The target is a bacterial Nbr1 FW domain-containing protein: MKTIKAIALGLIVASTVASTPATTALAASKSLDAEFRRSDIRMPTTMKAGQKYDVVIKVKNSGDIRWQGRQFRMKGKIRRSPSGAPAQREELTPDVDLVSVVNTGEVWDCHFSVHAPTWTGHYELQYSMAEGNNEFGDKVDVDVDVVGK

The starting design is a 92-residue minibinder: MEEFLKVFKKAAELVEEGNVVELIYLPDKGMLYAYSKEADVLVSSKGGEYTENAEELAKELIKALDEKNVDWIIVEIKNKADLENFIKSLEQ

In silico complex, binder last:
Amino acid sequence: MKTIKAIALGLIVASTVASTPATTALAASKSLDAEFRRSDIRMPTTMKAGQKYDVVIKVKNSGDIRWQGRQFRMKGKIRRSPSGAPAQREELTPDVDLVSVVNTGEVWDCHFSVHAPTWTGHYELQYSMAEGNNEFGDKVDVDVDVVGK
Amino acid sequence: MEEFLKVFKKAAELVEEGNVVELIYLPDKGMLYAYSKEADVLVSSKGGEYTENAEELAKELIKALDEKNVDWIIVEIKNKADLENFIKSLEQ
Repeated sequence: MKTIKAIALGLIVASTVASTPATTALAASKSLDAEFRRSDIRMPTTMKAGQKYDVVIKVKNSGDIRWQGRQFRMKGKIRRSPSGAPAQREELTPDVDLVSVVNTGEVWDCHFSVHAPTWTGHYELQYSMAEGNNEFGDKVDVDVDVVGK
Repeated sequence: MEEFLKVFKKAAELVEEGNVVELIYLPDKGMLYAYSKEADVLVSSKGGEYTENAEELAKELIKALDEKNVDWIIVEIKNKADLENFIKSLEQ
């Protein structure tokens, strides 16, 4: 009985703590948050190796902290590279610093240029907002095929 | 690159056996994993070799890396030439 009751009580306490603290924390705290929609990604799904492309990614400030200052940025990463691709970072996903103010509920139209890698194949990219190196909010996955010139 | 030698040796063995290998590389942590779904194996540069439920372990690894905001990239390796190119790129 005591071991079984202790385990059951532990589960009950964990459930209570998760409900109560989360509710209180949400009422008292401000958060960084970001929202992407697939329709807000204006990037070619096929790129020619080595070529430059102008792209737009729109992202909404869905948190309750205003984004202001260059410490806020759109951060891009390559999550999967084609077979045999080099390990080095690609300029396909540059970081883009915020140079304006994005209030809560507003959308940032992040315009930037990318250079397609010279190594051809299928790339899986991921974008998110970051404050410094601390990513926050939604992450959005984007597929790009790089083909020969 | 002595710390990755175990992973490179295992990846080479796996591709010679006809398996496709996924290298999971953590550039900011100096860590490398080799994963093969077909062979049901996950090898870590700083840990052991896991030969049961490797797919679940690989998924849990990626989930943990995302939760901790650790940068990772997956590179597919189909043959020795792919592996050699990856190794060369780390030496540059």

The site centres on a target strand, K77 to R80, and the loop that follows it, S81 to R89. Around these lie W119, the loop bearing E135 to K139, and a largely hydrophobic N-terminal helix. At the outset the binder's fifth strand pairs with this strand and loop, through backbone hydrogen bonds from I74 to target R79 and S81, and from E76 to target G84. Binder E22, D66 and D71 form salt bridges with the target's basic side chains, while the binder's third helix rests against the loop.

All structures and binding outcomes here are computational predictions, not measurements. Each step is compared with the baseline, the best design up to that point.

The first step, K29T, leaves the predicted stability of the complex about the same. Neither lysine nor threonine makes a persistent target contact from this binder loop, so there is little to gain or lose. The starting design remains the baseline.

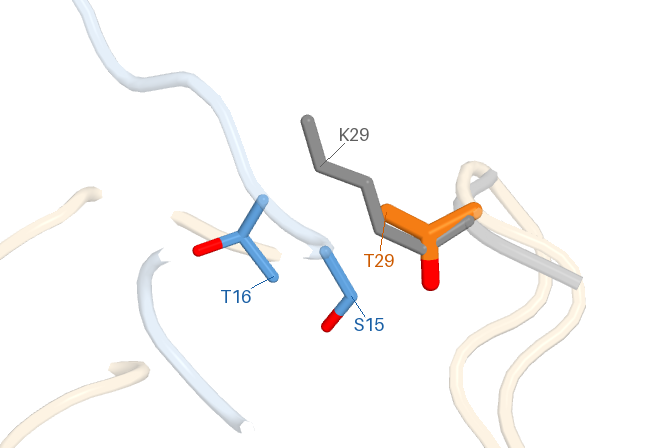
K29T near target S15 and T16, with the old side chain in gray, the new one in orange and target residues in blue. The close-ups each come from a single predicted structure, whose polar contacts are dashed; some don't hold up in repeat predictions, and the text doesn't count them.

W72L is predicted to destabilize the complex severely. In the loop before the binder's fifth strand, tryptophan lies against target R79 and hydrogen-bonds to it through the backbone. With leucine, no reliable binding mode emerges. A flat ring is a good partner for arginine, and a branched aliphatic group may be a poor replacement. Tryptophan stays.

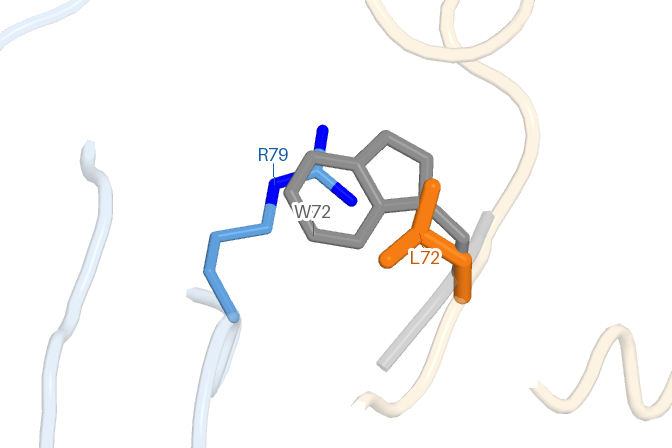
W72L beside target R79.

I73L, in the fifth strand itself, is predicted to stabilize the complex. Isoleucine contacts target I78; leucine keeps that contact and also reaches R80. Moving the branch one carbon farther from the backbone probably lets the side chain meet the arginine's aliphatic stem. This design becomes the baseline.

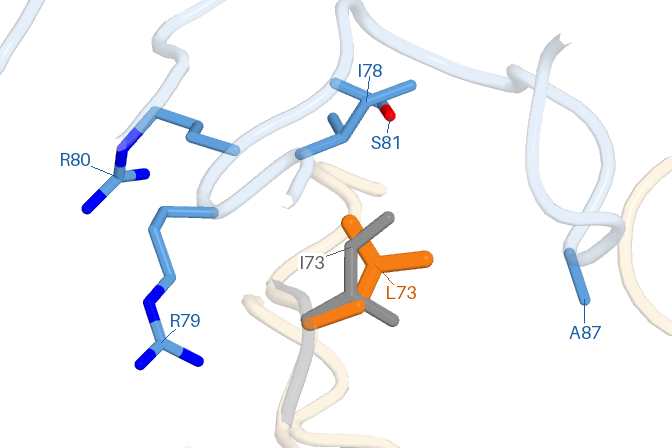
I73L with target I78 to S81 and A87.

With S89H, the prediction is a strongly destabilized complex. From the binder's third helix, serine touches target P86, hydrogen-bonds to the backbone of A87, and uses its own backbone to bond with Q88. Histidine retains only the P86 contact. Its ring is presumably too bulky for a place where a small hydroxyl tucks against the main chain, and it is not kept.

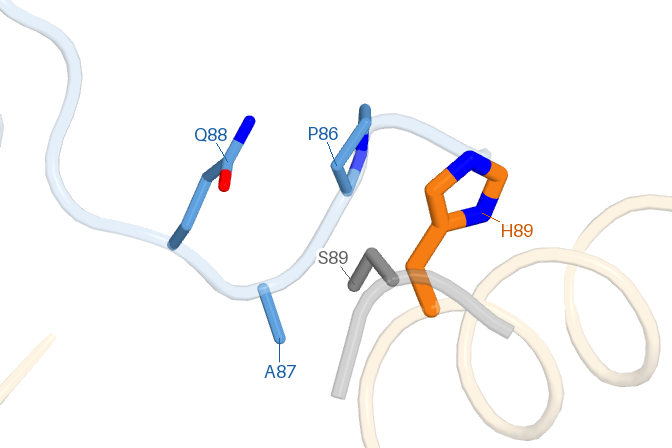
S89H with target P86, A87 and Q88.

E60Q makes no appreciable difference to predicted stability. Glutamate and glutamine both lean on target L9 from the binder's second helix, which suggests that the charge matters little to this contact. Binder N69 picks up a contact with target E135, without evident benefit. The baseline is unchanged.

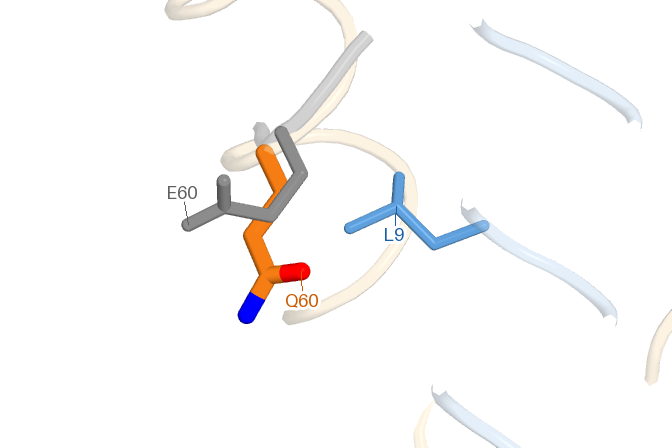
E60Q beside target L9.

N69V is predicted to destabilize the complex greatly, leaving no trustworthy placement of the binder. This loop asparagine only grazes target E135, so its contacts do not explain the size of the loss. Valine branches close to the backbone and may not suit the loop's conformation. It is discarded.

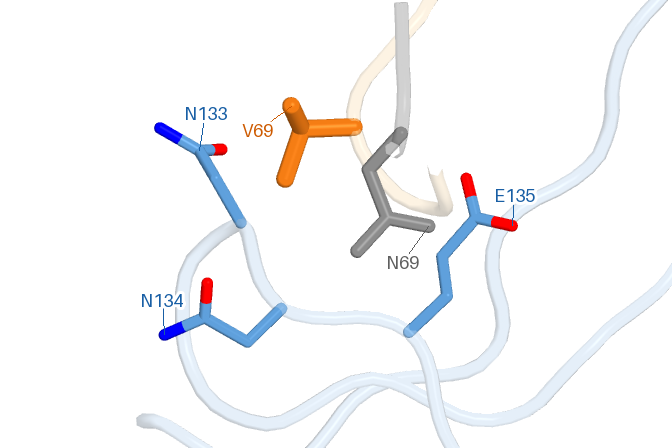
N69V near target N133, N134 and E135.

A large predicted destabilization follows N85E in the binder's third helix. Asparagine hydrogen-bonds to the backbone of target G84 and lies against W119. Glutamate keeps the W119 contact but loses the bond, as expected if the partner is a carbonyl, to which a carboxylate cannot donate. Binder S89 also loses its backbone bond to target Q88, and a new contact between binder Y33 and target I12 does not compensate. Asparagine is retained.

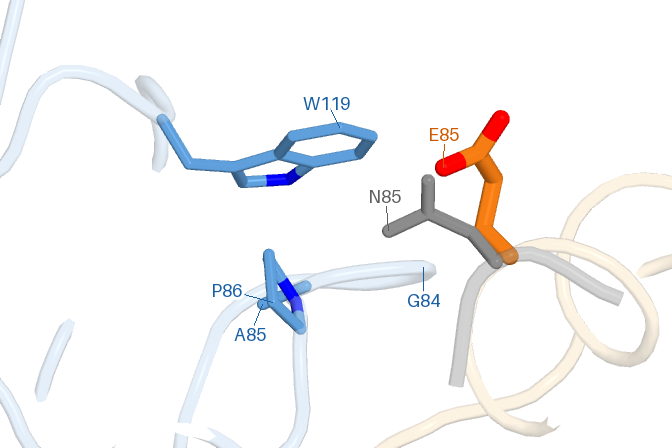
N85E with target G84, A85, P86 and W119.

L57Q is predicted to destabilize the complex. Leucine, in the binder's second helix, sits against A8, L9 and I12 of the target's N-terminal helix. Glutamine holds none of these contacts steadily, and the binder shifts on the target. A polar amide seems ill suited to so greasy a surface, and leucine stays.

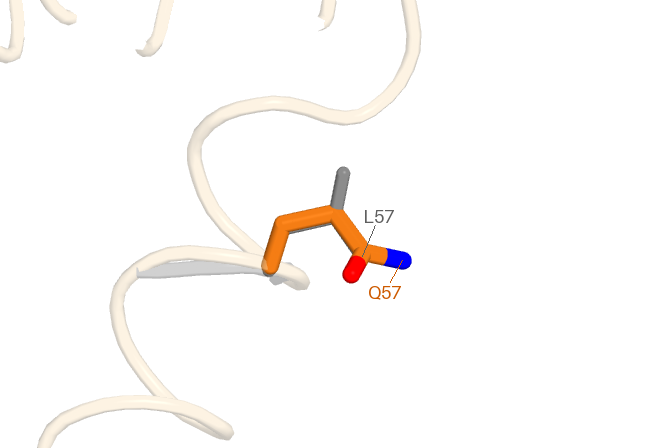
The L57Q substitution in the binder.

The next step, W72F, is predicted to stabilize the complex. Phenylalanine still lies against target R79, while this position's backbone hydrogen bond moves from R79 to target R89. Nearby, binder D66 gains a backbone bond to target K139, and binder N69 now rests on target E135 and bonds to its backbone. Taken with the leucine result, this suggests that an aromatic ring matters here, and that a smaller one lets the neighbouring residues settle closer. The baseline now carries I73L+W72F.

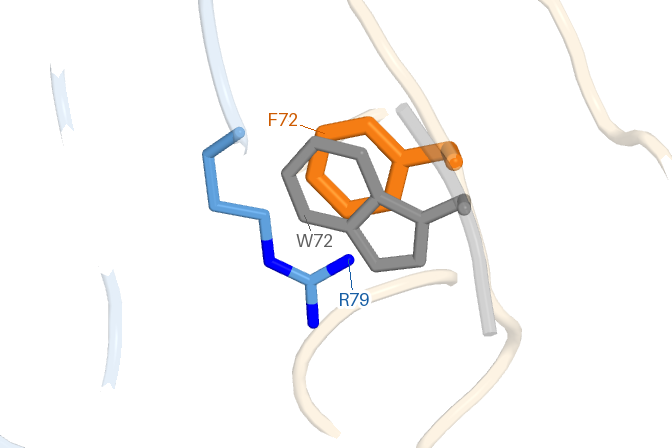
W72F beside target R79.

Predicted stability is essentially unaltered by A64Y. Alanine, in the binder's second helix, has no lasting target contact, whereas tyrosine reaches target V13 and V17. The added hydrophobic contact brings no clear gain, for reasons the contacts do not reveal, and it is not carried forward.

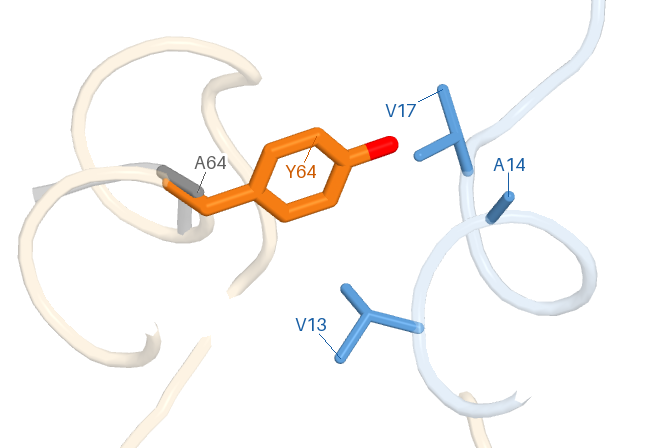
A64Y with target V13, A14 and V17.

N85A is predicted to destabilize the complex markedly. Alanine merely brushes target G84, giving up both the hydrogen bond and the W119 contact, and binder Y25 loses touch with target A87. Binder N53, L57 and L61 gain contacts with target K5, I12 and T16, respectively, but these do not make up the difference. Since alanine is uncharged, the missing hydrogen bond is the likely common cause with glutamate. The baseline stands.

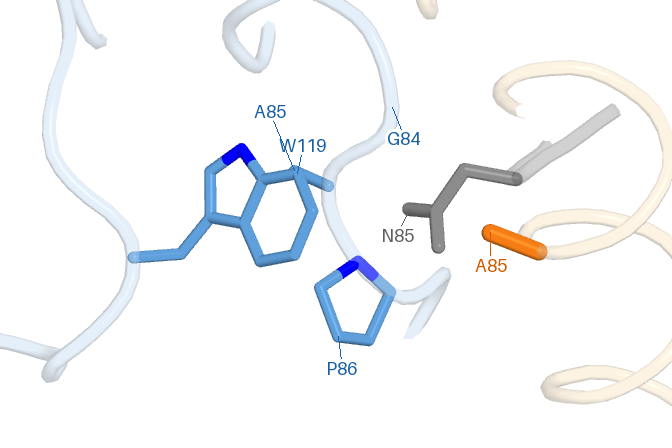
N85A with target G84, A85, P86 and W119.

N69Y is predicted to stabilize the complex. In the current baseline, asparagine touches target E135 and hydrogen-bonds to its backbone and to K139. Tyrosine trades those bonds for one to the backbone of target G137, and spreads across E135, F136 and K139. Binder N53, L61 and D66 also gain contacts with target K5, T16 and K139, respectively. A long ring with a polar tip apparently covers this loop in a way that neither asparagine nor valine can. The baseline becomes I73L+W72F+N69Y.

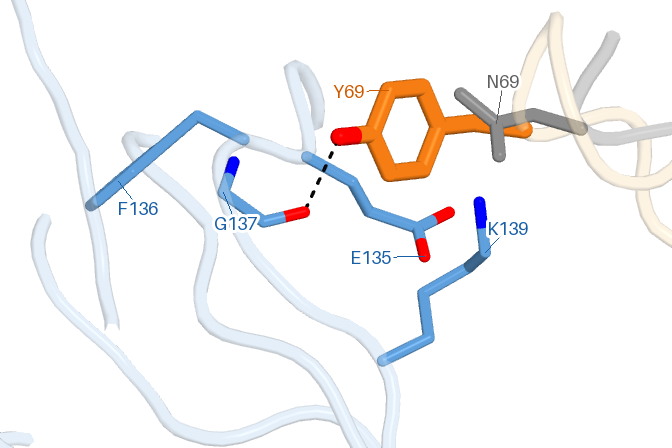
N69Y with target E135, F136, G137 and K139.

On this new baseline, N85A is predicted to destabilize the complex sharply. The bond to target G84 and the W119 contact disappear as before. Binder V75 also loses contact with G84, although binder E76 gains a backbone bond to target S83. The gain at position 69 evidently does not make this asparagine dispensable, so it stays.

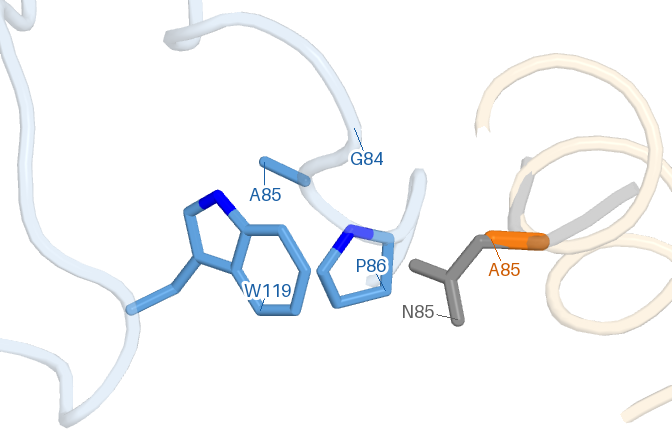
N85A in the Y69 background, with target G84, A85, P86 and W119.

V75R is predicted to be highly destabilizing, and the binder finds no well-defined position. Valine sits in the fifth strand against target G84 and A85, between the binder residues that pair with the target backbone. A long, charged arginine probably cannot fit there without disturbing that pairing, and it is dropped.

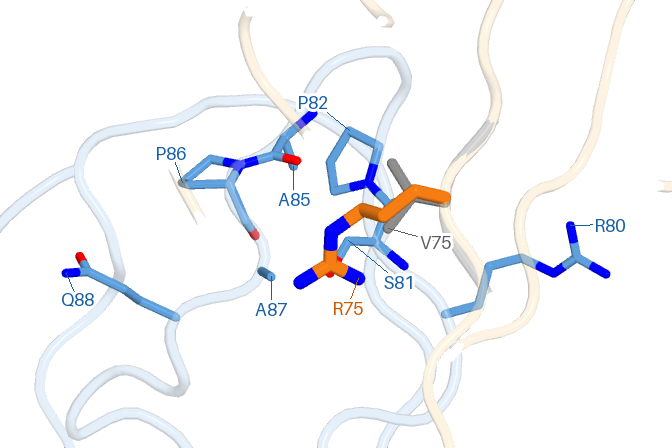
V75R with target R80 to P82 and A85 to Q88.

Q92M has little effect on the predicted stability of the complex. At the binder's C-terminus, glutamine and methionine alike only skim target Q88, so the change in polarity has little to act on. The baseline keeps glutamine.

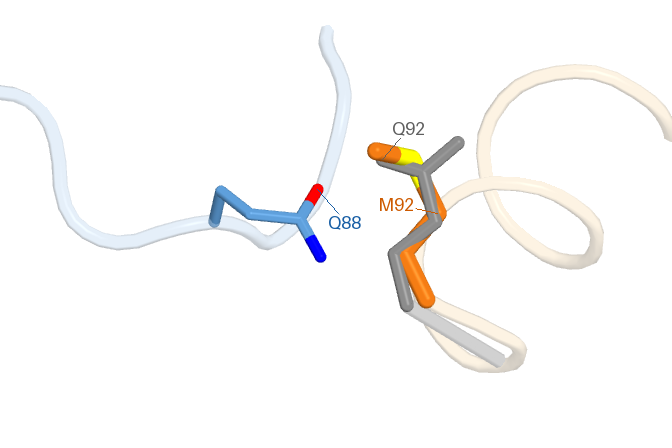
Q92M beside target Q88.

For N85F, the prediction is a severely destabilized complex with no dependable binding mode. Phenylalanine might in principle stack on target W119, but it cannot replace asparagine's hydrogen bond to the G84 backbone, and its bulk may crowd the loop. It is not adopted.

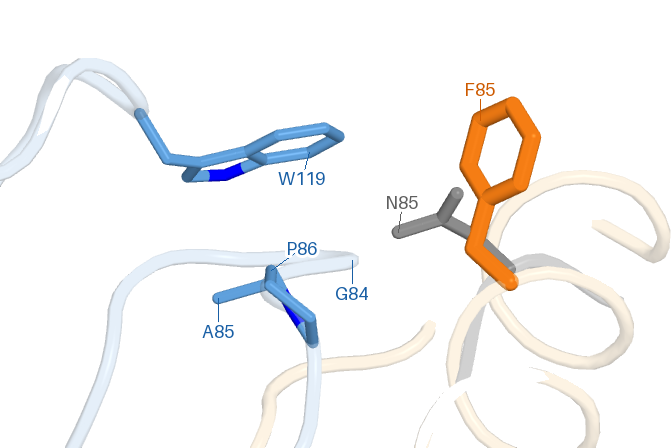
N85F with target G84, A85, P86 and W119.

The best design overall carries N69Y+W72F+I73L, and is predicted to form a far more stable complex than the starting design, with a confidently modelled interface: MEEFLKVFKKAAELVEEGNVVELIYLPDKGMLYAYSKEADVLVSSKGGEYTENAEELAKELIKALDEKYVDFLIVEIKNKADLENFIKSLEQ

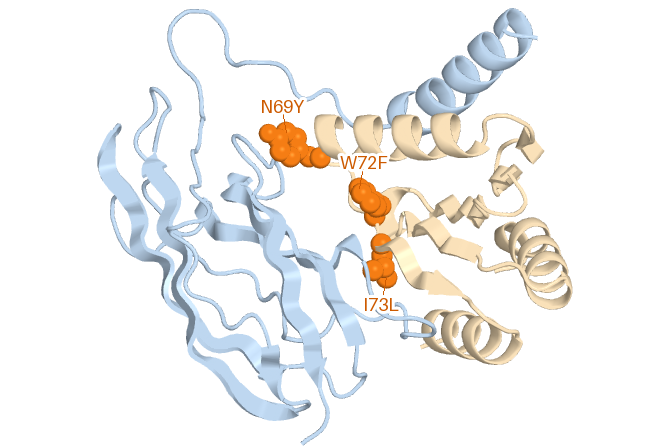
The final complex, with the target in pale blue, the binder in pale orange and the substituted side chains as orange spheres.

For this target, the predictions favor a binder strand that pairs through I74 and E76 with the backbone of target R79, S81 and G84. Along it, they favor leucine at 73 against target I78, R80 and A87, and compact valine over arginine at 75. Just before the strand they favor aromatics: phenylalanine at 72 against target R79, and tyrosine at 69 across target E135 to K139. Aliphatic replacements, leucine at 72 and valine at 69, are best avoided. Binder E22, D66 and D71 complement the target's positive charges in the final model, though these positions were not varied.

Against the target's G84 to A87 loop, the predictions favor small polar side chains that bond to the main chain: asparagine at 85 over glutamate, alanine or phenylalanine, and serine at 89 over histidine. Facing the target's N-terminal helix, they favor a hydrophobic side chain at 57. The substitutions tried at binder positions 29, 60, 64 and 92 are tolerated but bring no predicted gain, even where they add contact.